# Mutating a nanobody against a DUF4351 domain-containing protein

The target was a DUF4351 domain-containing protein from Candidatus Accumulibacter.

Target sequence: MPYIASVERIGIEKGIQQGMQQWESALLERQLTRRFGPHSAETLARLQAATVEQLEQWAENILDATTLEEVFKDY

Starting nanobody, numbered sequentially along the chain: QVQLQESGGGLVQPGGSLRLSCAASGDISRYRYLGWYRQSPGKQRELVATISRGGDTFHVYSVKGRFTISRENAKNAWYLQMNSLKPEDTGVYYCHASLTSRDYSWGQGTQVTVSS

Backbone model:
């Protein structure tokens, strides 16, 4: 692959990952609100600062979690 | 990975409407997020809207109130209804389906042009 094409693809993927963090965080916040009610400033900051990998793990955790703390477990 | 194909793009006057469709080659019901992105010449590809498996939607501020994403799992398709179009909405629109952040598919893109 030409160098220019590879760099462009990497840039597109990086921009997509950054955008995914923002909208995945917003959607997870809505899901958590529905299940556990309104959130503290700490919880909101945690969602805003999370990586996409963390958000995806937490989205799986919410399926079985019984408390808000159980959603935020990192492995 | 499913294969994705956009349709519904075209040329439209400011204030007009278009409806984009994304047809998937397989079952979309298990995909965590289905979305639409757009790219203007010389700019990065950006999110327009996304819809979760449970039907929750997110629209970026610039299109909120004008665009609406929806999905039809039975038809393996999702849509972007685009109303009150502005010249700034011009670009190539891509559908996107995400199983995880590392397992996703892109469509080939459909051109939307909004000009007087």
């Amino acid at each position: 692959m030409p160098y220019i094409a590879s760099v462009e693809r990497i840039g597109i993927e990086k921009g997509i990952q950054q955008g995914m963090q923002q909208w995945e965080s917003a959607l997870l916040e809505r899901q958590l609100t529905r299940r556990f009610g309104p959130h503290s400033a700490e919880t909101l900051a945690r969602l805003q600062a999370a990586t996409v990998e963390q958000l995806e793990q937490w989205a799986e955790n919410i399926l079985d979690a019984t408390t808000l703390e159980e959603v935020f477990k990192d492995y | 990975q499913v294969q994705l194909q956009e349709s519904g793009g075209g040329l439209v006057q400011p204030g007009g409407s278009l409806r984009l469709s994304c047809a998937a080659s397989g079952d979309i019901s298990r995909y965590r997020y289905l979305g639409w992105y757009r790219q203007s010449p010389g700019k990065q590809r950006e999110l327009v809207a996304t819809i979760s498996r449970g039907g929750d939607t997110f629209h970026v501020y610039s299109v909120k109130g004008r665009f609406t994403i929806s999905r039809e799992n039975a038809k393996n398709a999702w849509y972007l209804q685009m109303n009150s179009l502005k010249p700034e909405d011009t670009g190539v629109y891509y559908c996107h389906a995400s199983l995880t952040s590392r397992d996703y598919s892109w469509g080939q893109g459909t051109q939307v042009t909004v000009s007087s």

Every structure here was computed, and every binding outcome was predicted from those models rather than measured.

1. The first mutant combined D56I in the binder's CDR2 loop with T100K/S101Y in CDR3. The starting design, the first incumbent, could not be placed reliably on the target, so what these residues touched was unknown. The calculation disfavored the mutant. Its placement was also uncertain, leaving no contacts to explain the result.

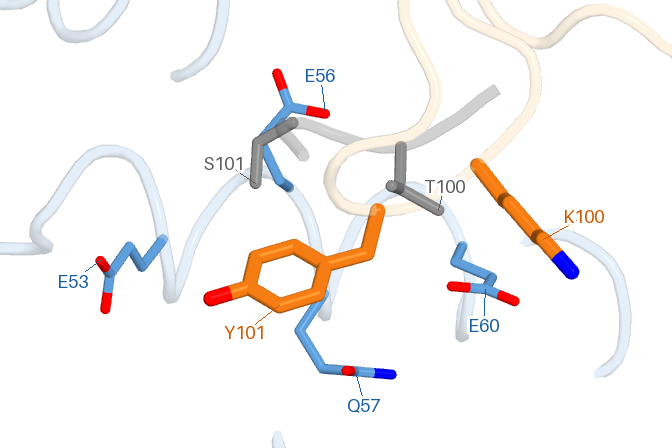
S101Y and T100K near target E53, E56, Q57 and E60, with the old binder laid onto the new pose, old side chains in gray, new ones in orange and target residues in blue. Each close-up shows one of several predicted models, with close polar atoms joined by dashes; some don't hold up in repeat predictions, and the text doesn't count them.

2. F58L/T100S/Y104F replaced an aromatic ring in CDR2 with leucine and trimmed a methyl and a hydroxyl from CDR3, all at sites with unknown partners. The calculation had no real preference, and the incumbent stayed. No dependable binding geometry emerged.

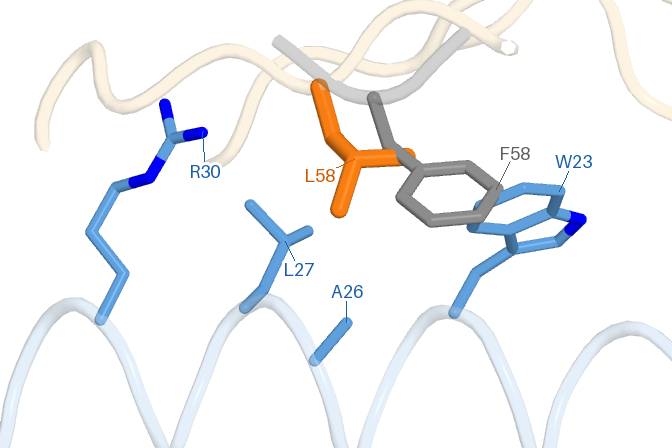
F58L with target W23, A26, L27 and R30.

3. Y33F/F58I/R102K made one swap in each binding loop, keeping position 33 aromatic, 58 hydrophobic and 102 positive. The mutant came out about level with the incumbent and was not kept. With neither complex well defined, the tie said little about these side chains.

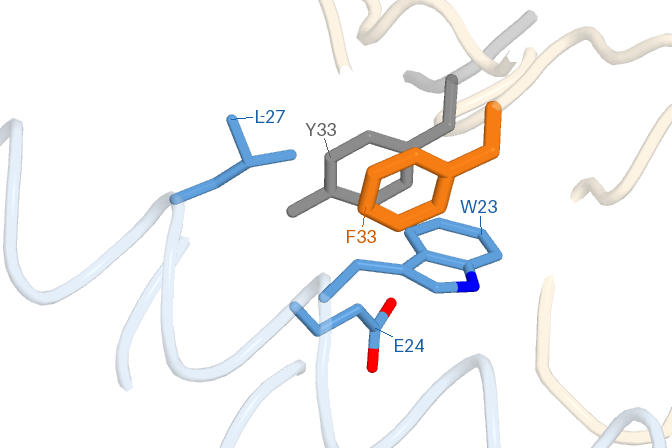
Y33F beside target W23, E24 and L27.

4. T57V/T100R/S101W exchanged three small hydroxyl-bearing residues for a valine in CDR2 and two bulky side chains in CDR3. This combination was disfavored by the calculation. Its contacts were unresolved, and no single swap could be blamed.

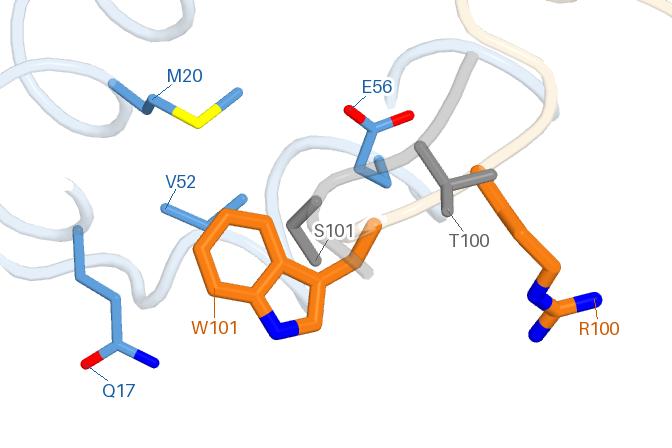
S101W and T100R with target Q17, M20, V52 and E56.

5. Y33S removed a CDR1 ring whose partners were unknown, while retaining a hydroxyl. The calculation favored the incumbent. The model was too uncertain to show why serine fell short.

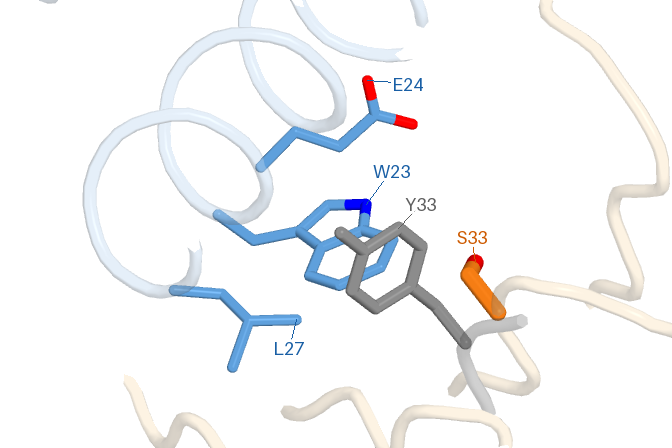
Y33S alongside target W23, E24 and L27.

6. T100D put a negative charge in place of a neutral CDR3 threonine. It was disfavored. Aspartate is costly to remove from water without a partner, but there was no trustworthy pose against which to check that explanation.

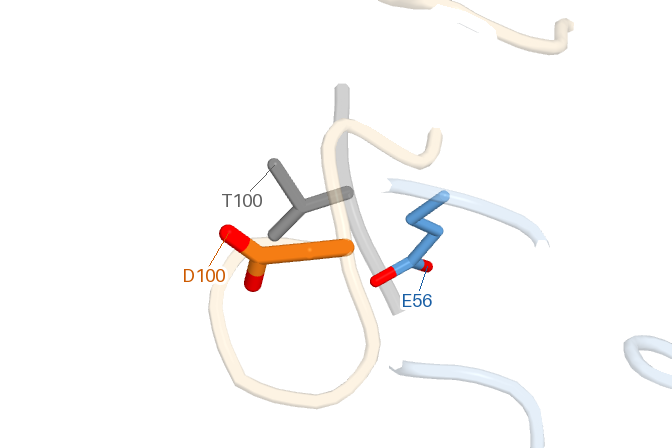
T100D and target E56.

7. S101E placed a longer acidic side chain at the neighboring CDR3 position. The calculation went against this swap. Repulsion from the target's glutamates was conceivable, although no contacts could be assigned.

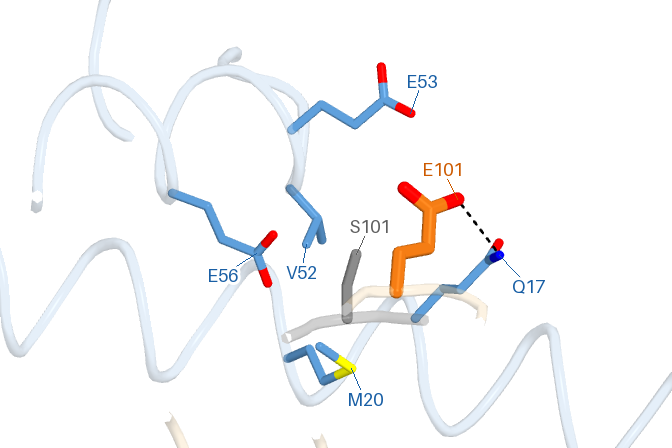
S101E with target Q17, M20, V52, E53 and E56.

8. R102F traded a flexible, positive CDR3 side chain for a hydrophobic ring. The incumbent was favored over it. Phenylalanine cannot form salt bridges, but the uncertain models did not establish that one had been lost.

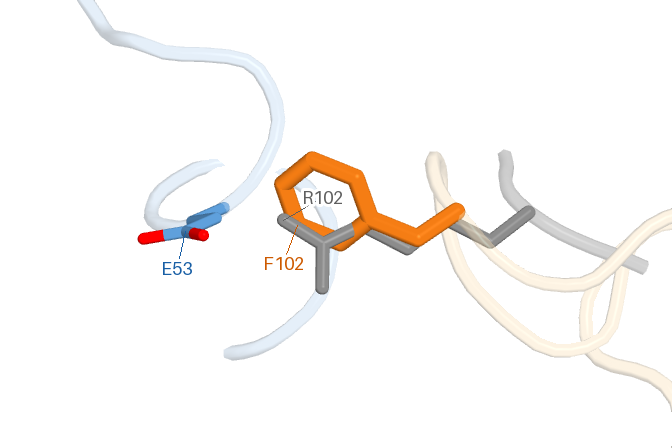
R102F and target E53.

9. Y33F/S98P/Y104F stripped the hydroxyls from tyrosines in CDR1 and CDR3 and introduced a backbone-restricting proline into CDR3. The calculation disfavored the set. How the mutant sat on the target remained unclear, as did the cause.

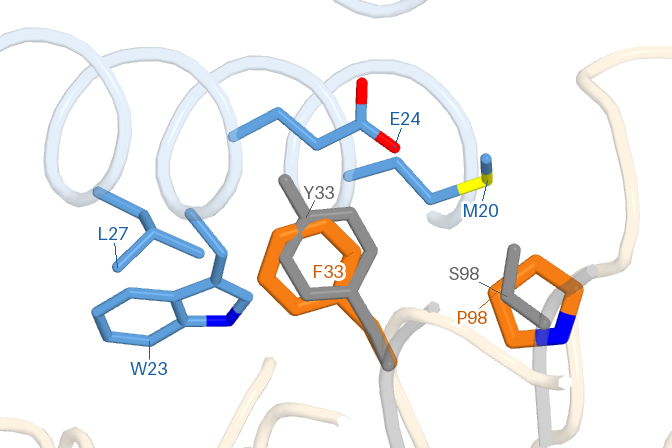
Y33F and S98P with target M20, W23, E24 and L27.

10. S52T/S98R/Y104W enlarged one CDR2 residue and two CDR3 residues, none with known contacts. The mutant was neither favored nor disfavored, so the starting design stayed. Contacts could nevertheless be read. Binder T52 grazed target L27, binder R98 lay against target M20 and formed a salt bridge with target E56, and binder W104 rested on target E13. These plausible interactions did not add up to better predicted binding.

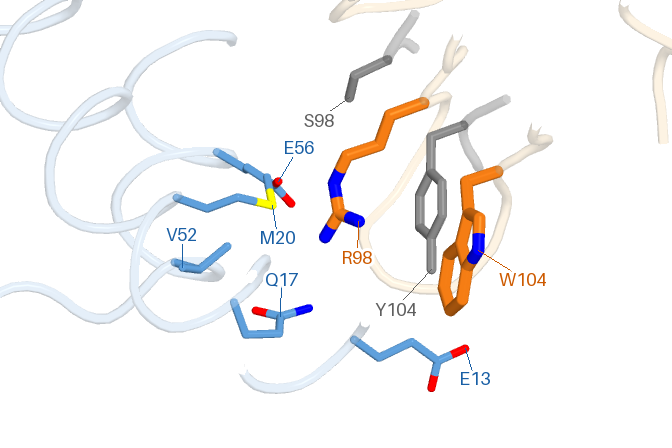
S98R and Y104W with target E13, Q17, M20, V52 and E56.

11. Y33F, previously tried only alongside other swaps, removed just the hydroxyl of the CDR1 tyrosine. On its own it was disfavored by the calculation. Neither model was reliable enough to supply a reason.

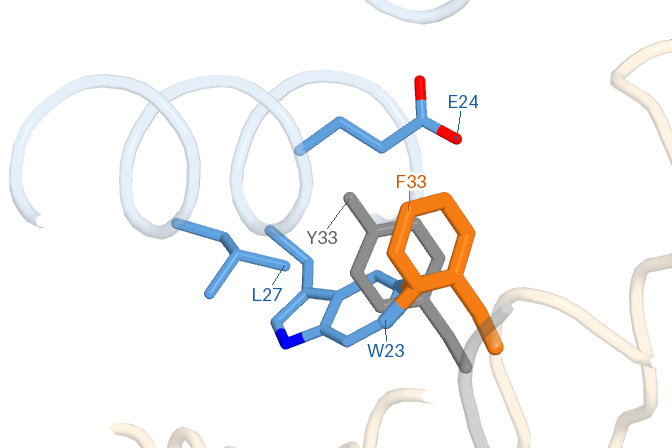
Y33F near target W23, E24 and L27.

12. R32E reversed the charge of a CDR1 arginine whose partners were undetermined. The calculation favored keeping arginine. An acidic patch on the target could account for this, though the mutant gave no credible contacts to confirm it.

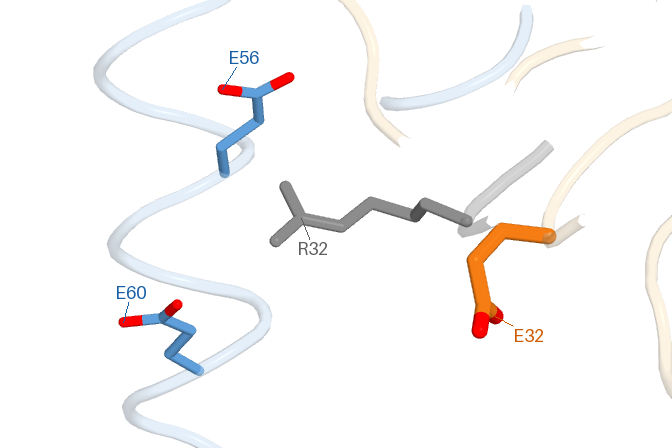
R32E with target E56 and E60.

13. S52E/S101K/R102K added an acid to CDR2 and set two lysines side by side in CDR3. The trio was disfavored. Its pose was unsettled, and the effects of the swaps could not be separated.

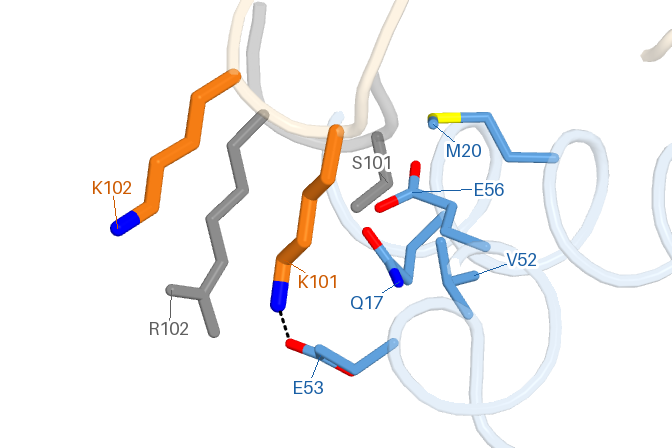
S101K and R102K with target Q17, M20, V52, E53 and E56.

14. Y33G removed the CDR1 tyrosine's side chain altogether. The calculation favored this mutant, which became the incumbent. The binder now had a defined position, with its G33 just brushing target W23. So slight a contact hardly explained the gain, and shrinking the residue was not sufficient, since serine had been disfavored. Perhaps the site left no room for even a small side chain, or the loop needed glycine's backbone freedom.

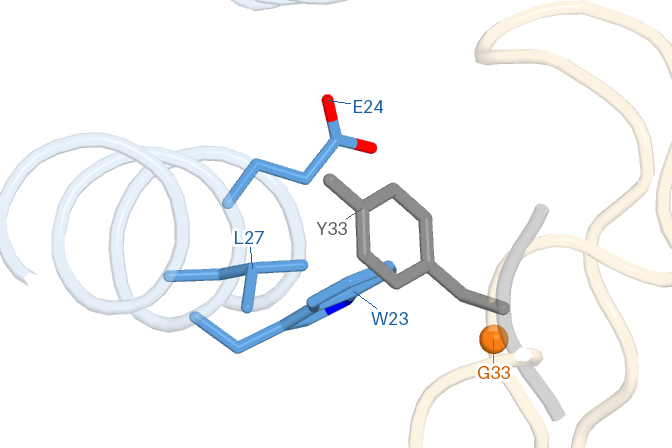
Y33G beside target W23, E24 and L27.

15. Y104Q, made on the Y33G incumbent, replaced a CDR3 ring that lay against target I16 and M20. It was favored by the calculation and carried forward. Binder Q104 kept the contact with target M20 and gave up the one with I16. A slimmer, more flexible side chain may have fitted more easily, but the contacts alone did not explain the improvement.

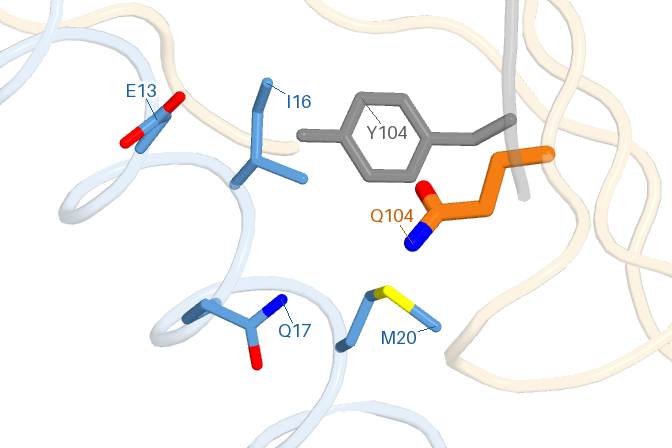
Y104Q with target E13, I16, Q17 and M20.

16. R32Y/G33T/F58P altered CDR1 and CDR2 of the Y33G/Y104Q incumbent. There, binder R32 formed a salt bridge with target E24, binder G33 skimmed target W23, and binder F58 nestled against target Q22, W23 and A26. The calculation strongly disfavored the mutant, and the incumbent stood. The binder could no longer be placed with confidence. Losing a charge pair, crowding position 33 or replacing an aromatic contact with proline could each have contributed.

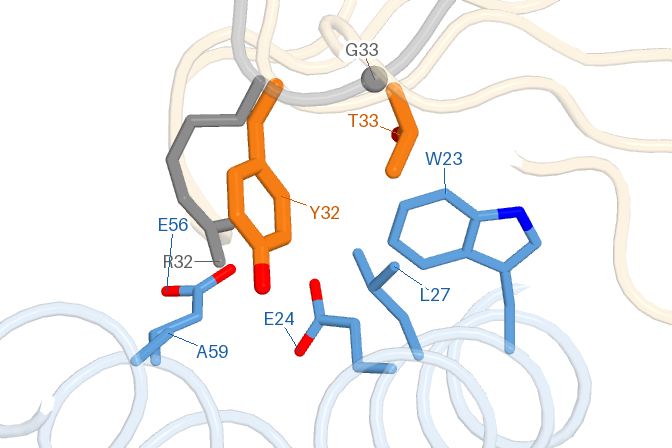
R32Y and G33T with target W23, E24, L27, E56 and A59.

17. T50M/T100D/S101W was made on the same incumbent. In CDR2, binder T50 sat against target W23. In CDR3, binder T100 made glancing contact with target E56, while binder S101 hydrogen-bonded to that glutamate, including through the backbone. The calculation favored the mutant, making it the incumbent. Binder M50 still met target W23, and binder D100 only grazed target E56. Binder W101 kept the backbone hydrogen bond and spread across target V52, E53 and E56. Elsewhere, binder R32 gained packing against target E56 and binder Y37 against target G19, while salt bridges from binder D56 to target R30 and from binder R102 to target E53 disappeared. Added nonpolar contact may have outweighed those losses, but no swap could take the credit alone. T100D by itself and S101W in another combination had been disfavored on the starting design, so any benefit from them probably depended on context.

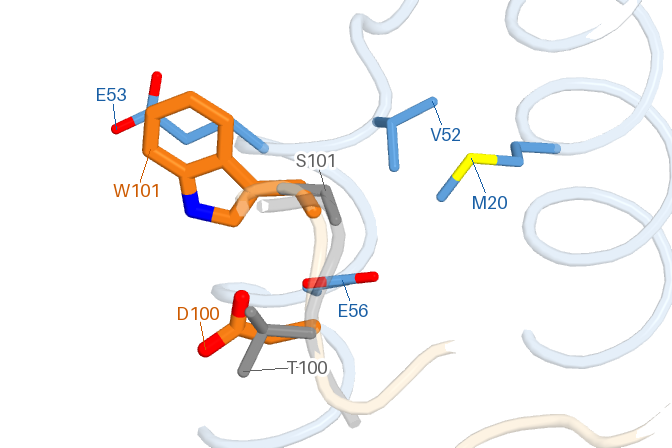
S101W and T100D with target M20, V52, E53 and E56.

The best design overall carried Y33G/T50M/T100D/S101W/Y104Q. The calculation favored it over the start by a wide margin and modeled its interface with confidence.

Final sequence: QVQLQESGGGLVQPGGSLRLSCAASGDISRYRGLGWYRQSPGKQRELVAMISRGGDTFHVYSVKGRFTISRENAKNAWYLQMNSLKPEDTGVYYCHASLDWRDQSWGQGTQVTVSS

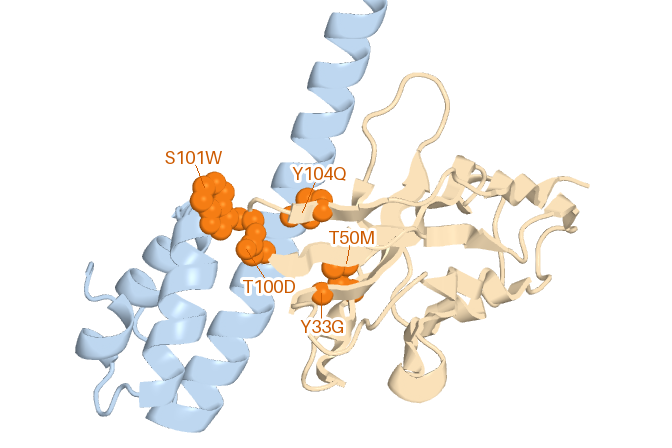
The whole final complex, with the target in pale blue, the binder in pale orange and side chains that differ from the start as orange spheres.

The predictions favored a binder that covered the helical stretch from target I12 to L27 with aromatic and aliphatic surfaces. Target W23 was central, met by binder L47, M50 and F58. The nanobody's framework supplied much of the rest: its Y37, R45 and W106 gathered around target I16, and its Q39 and R45 reached target I12. Binder Y37 also hydrogen-bonded to the backbone of target I16 and M20, a role suited to tyrosine. These framework positions were never varied, so their roles rested on the model alone.

At the target's charged patches, the preferred design offered opposite charges, pairing binder R32 with target E56 and E60, and binder D56 with target R34. It also laid a broad aromatic side chain, W101, over target V52 and the nearby glutamates, although that swap was never tested alone.

The clearest preferences, each isolated by a single swap, were for glycine at binder position 33 and, with that in place, glutamine over tyrosine at 104. The predictions argued against serine or an aromatic ring at 33, an acid at 32, and disturbing R32, G33 and F58 together. They favored added bulk in CDR3 only in a design that already had G33 and a defined position on the target.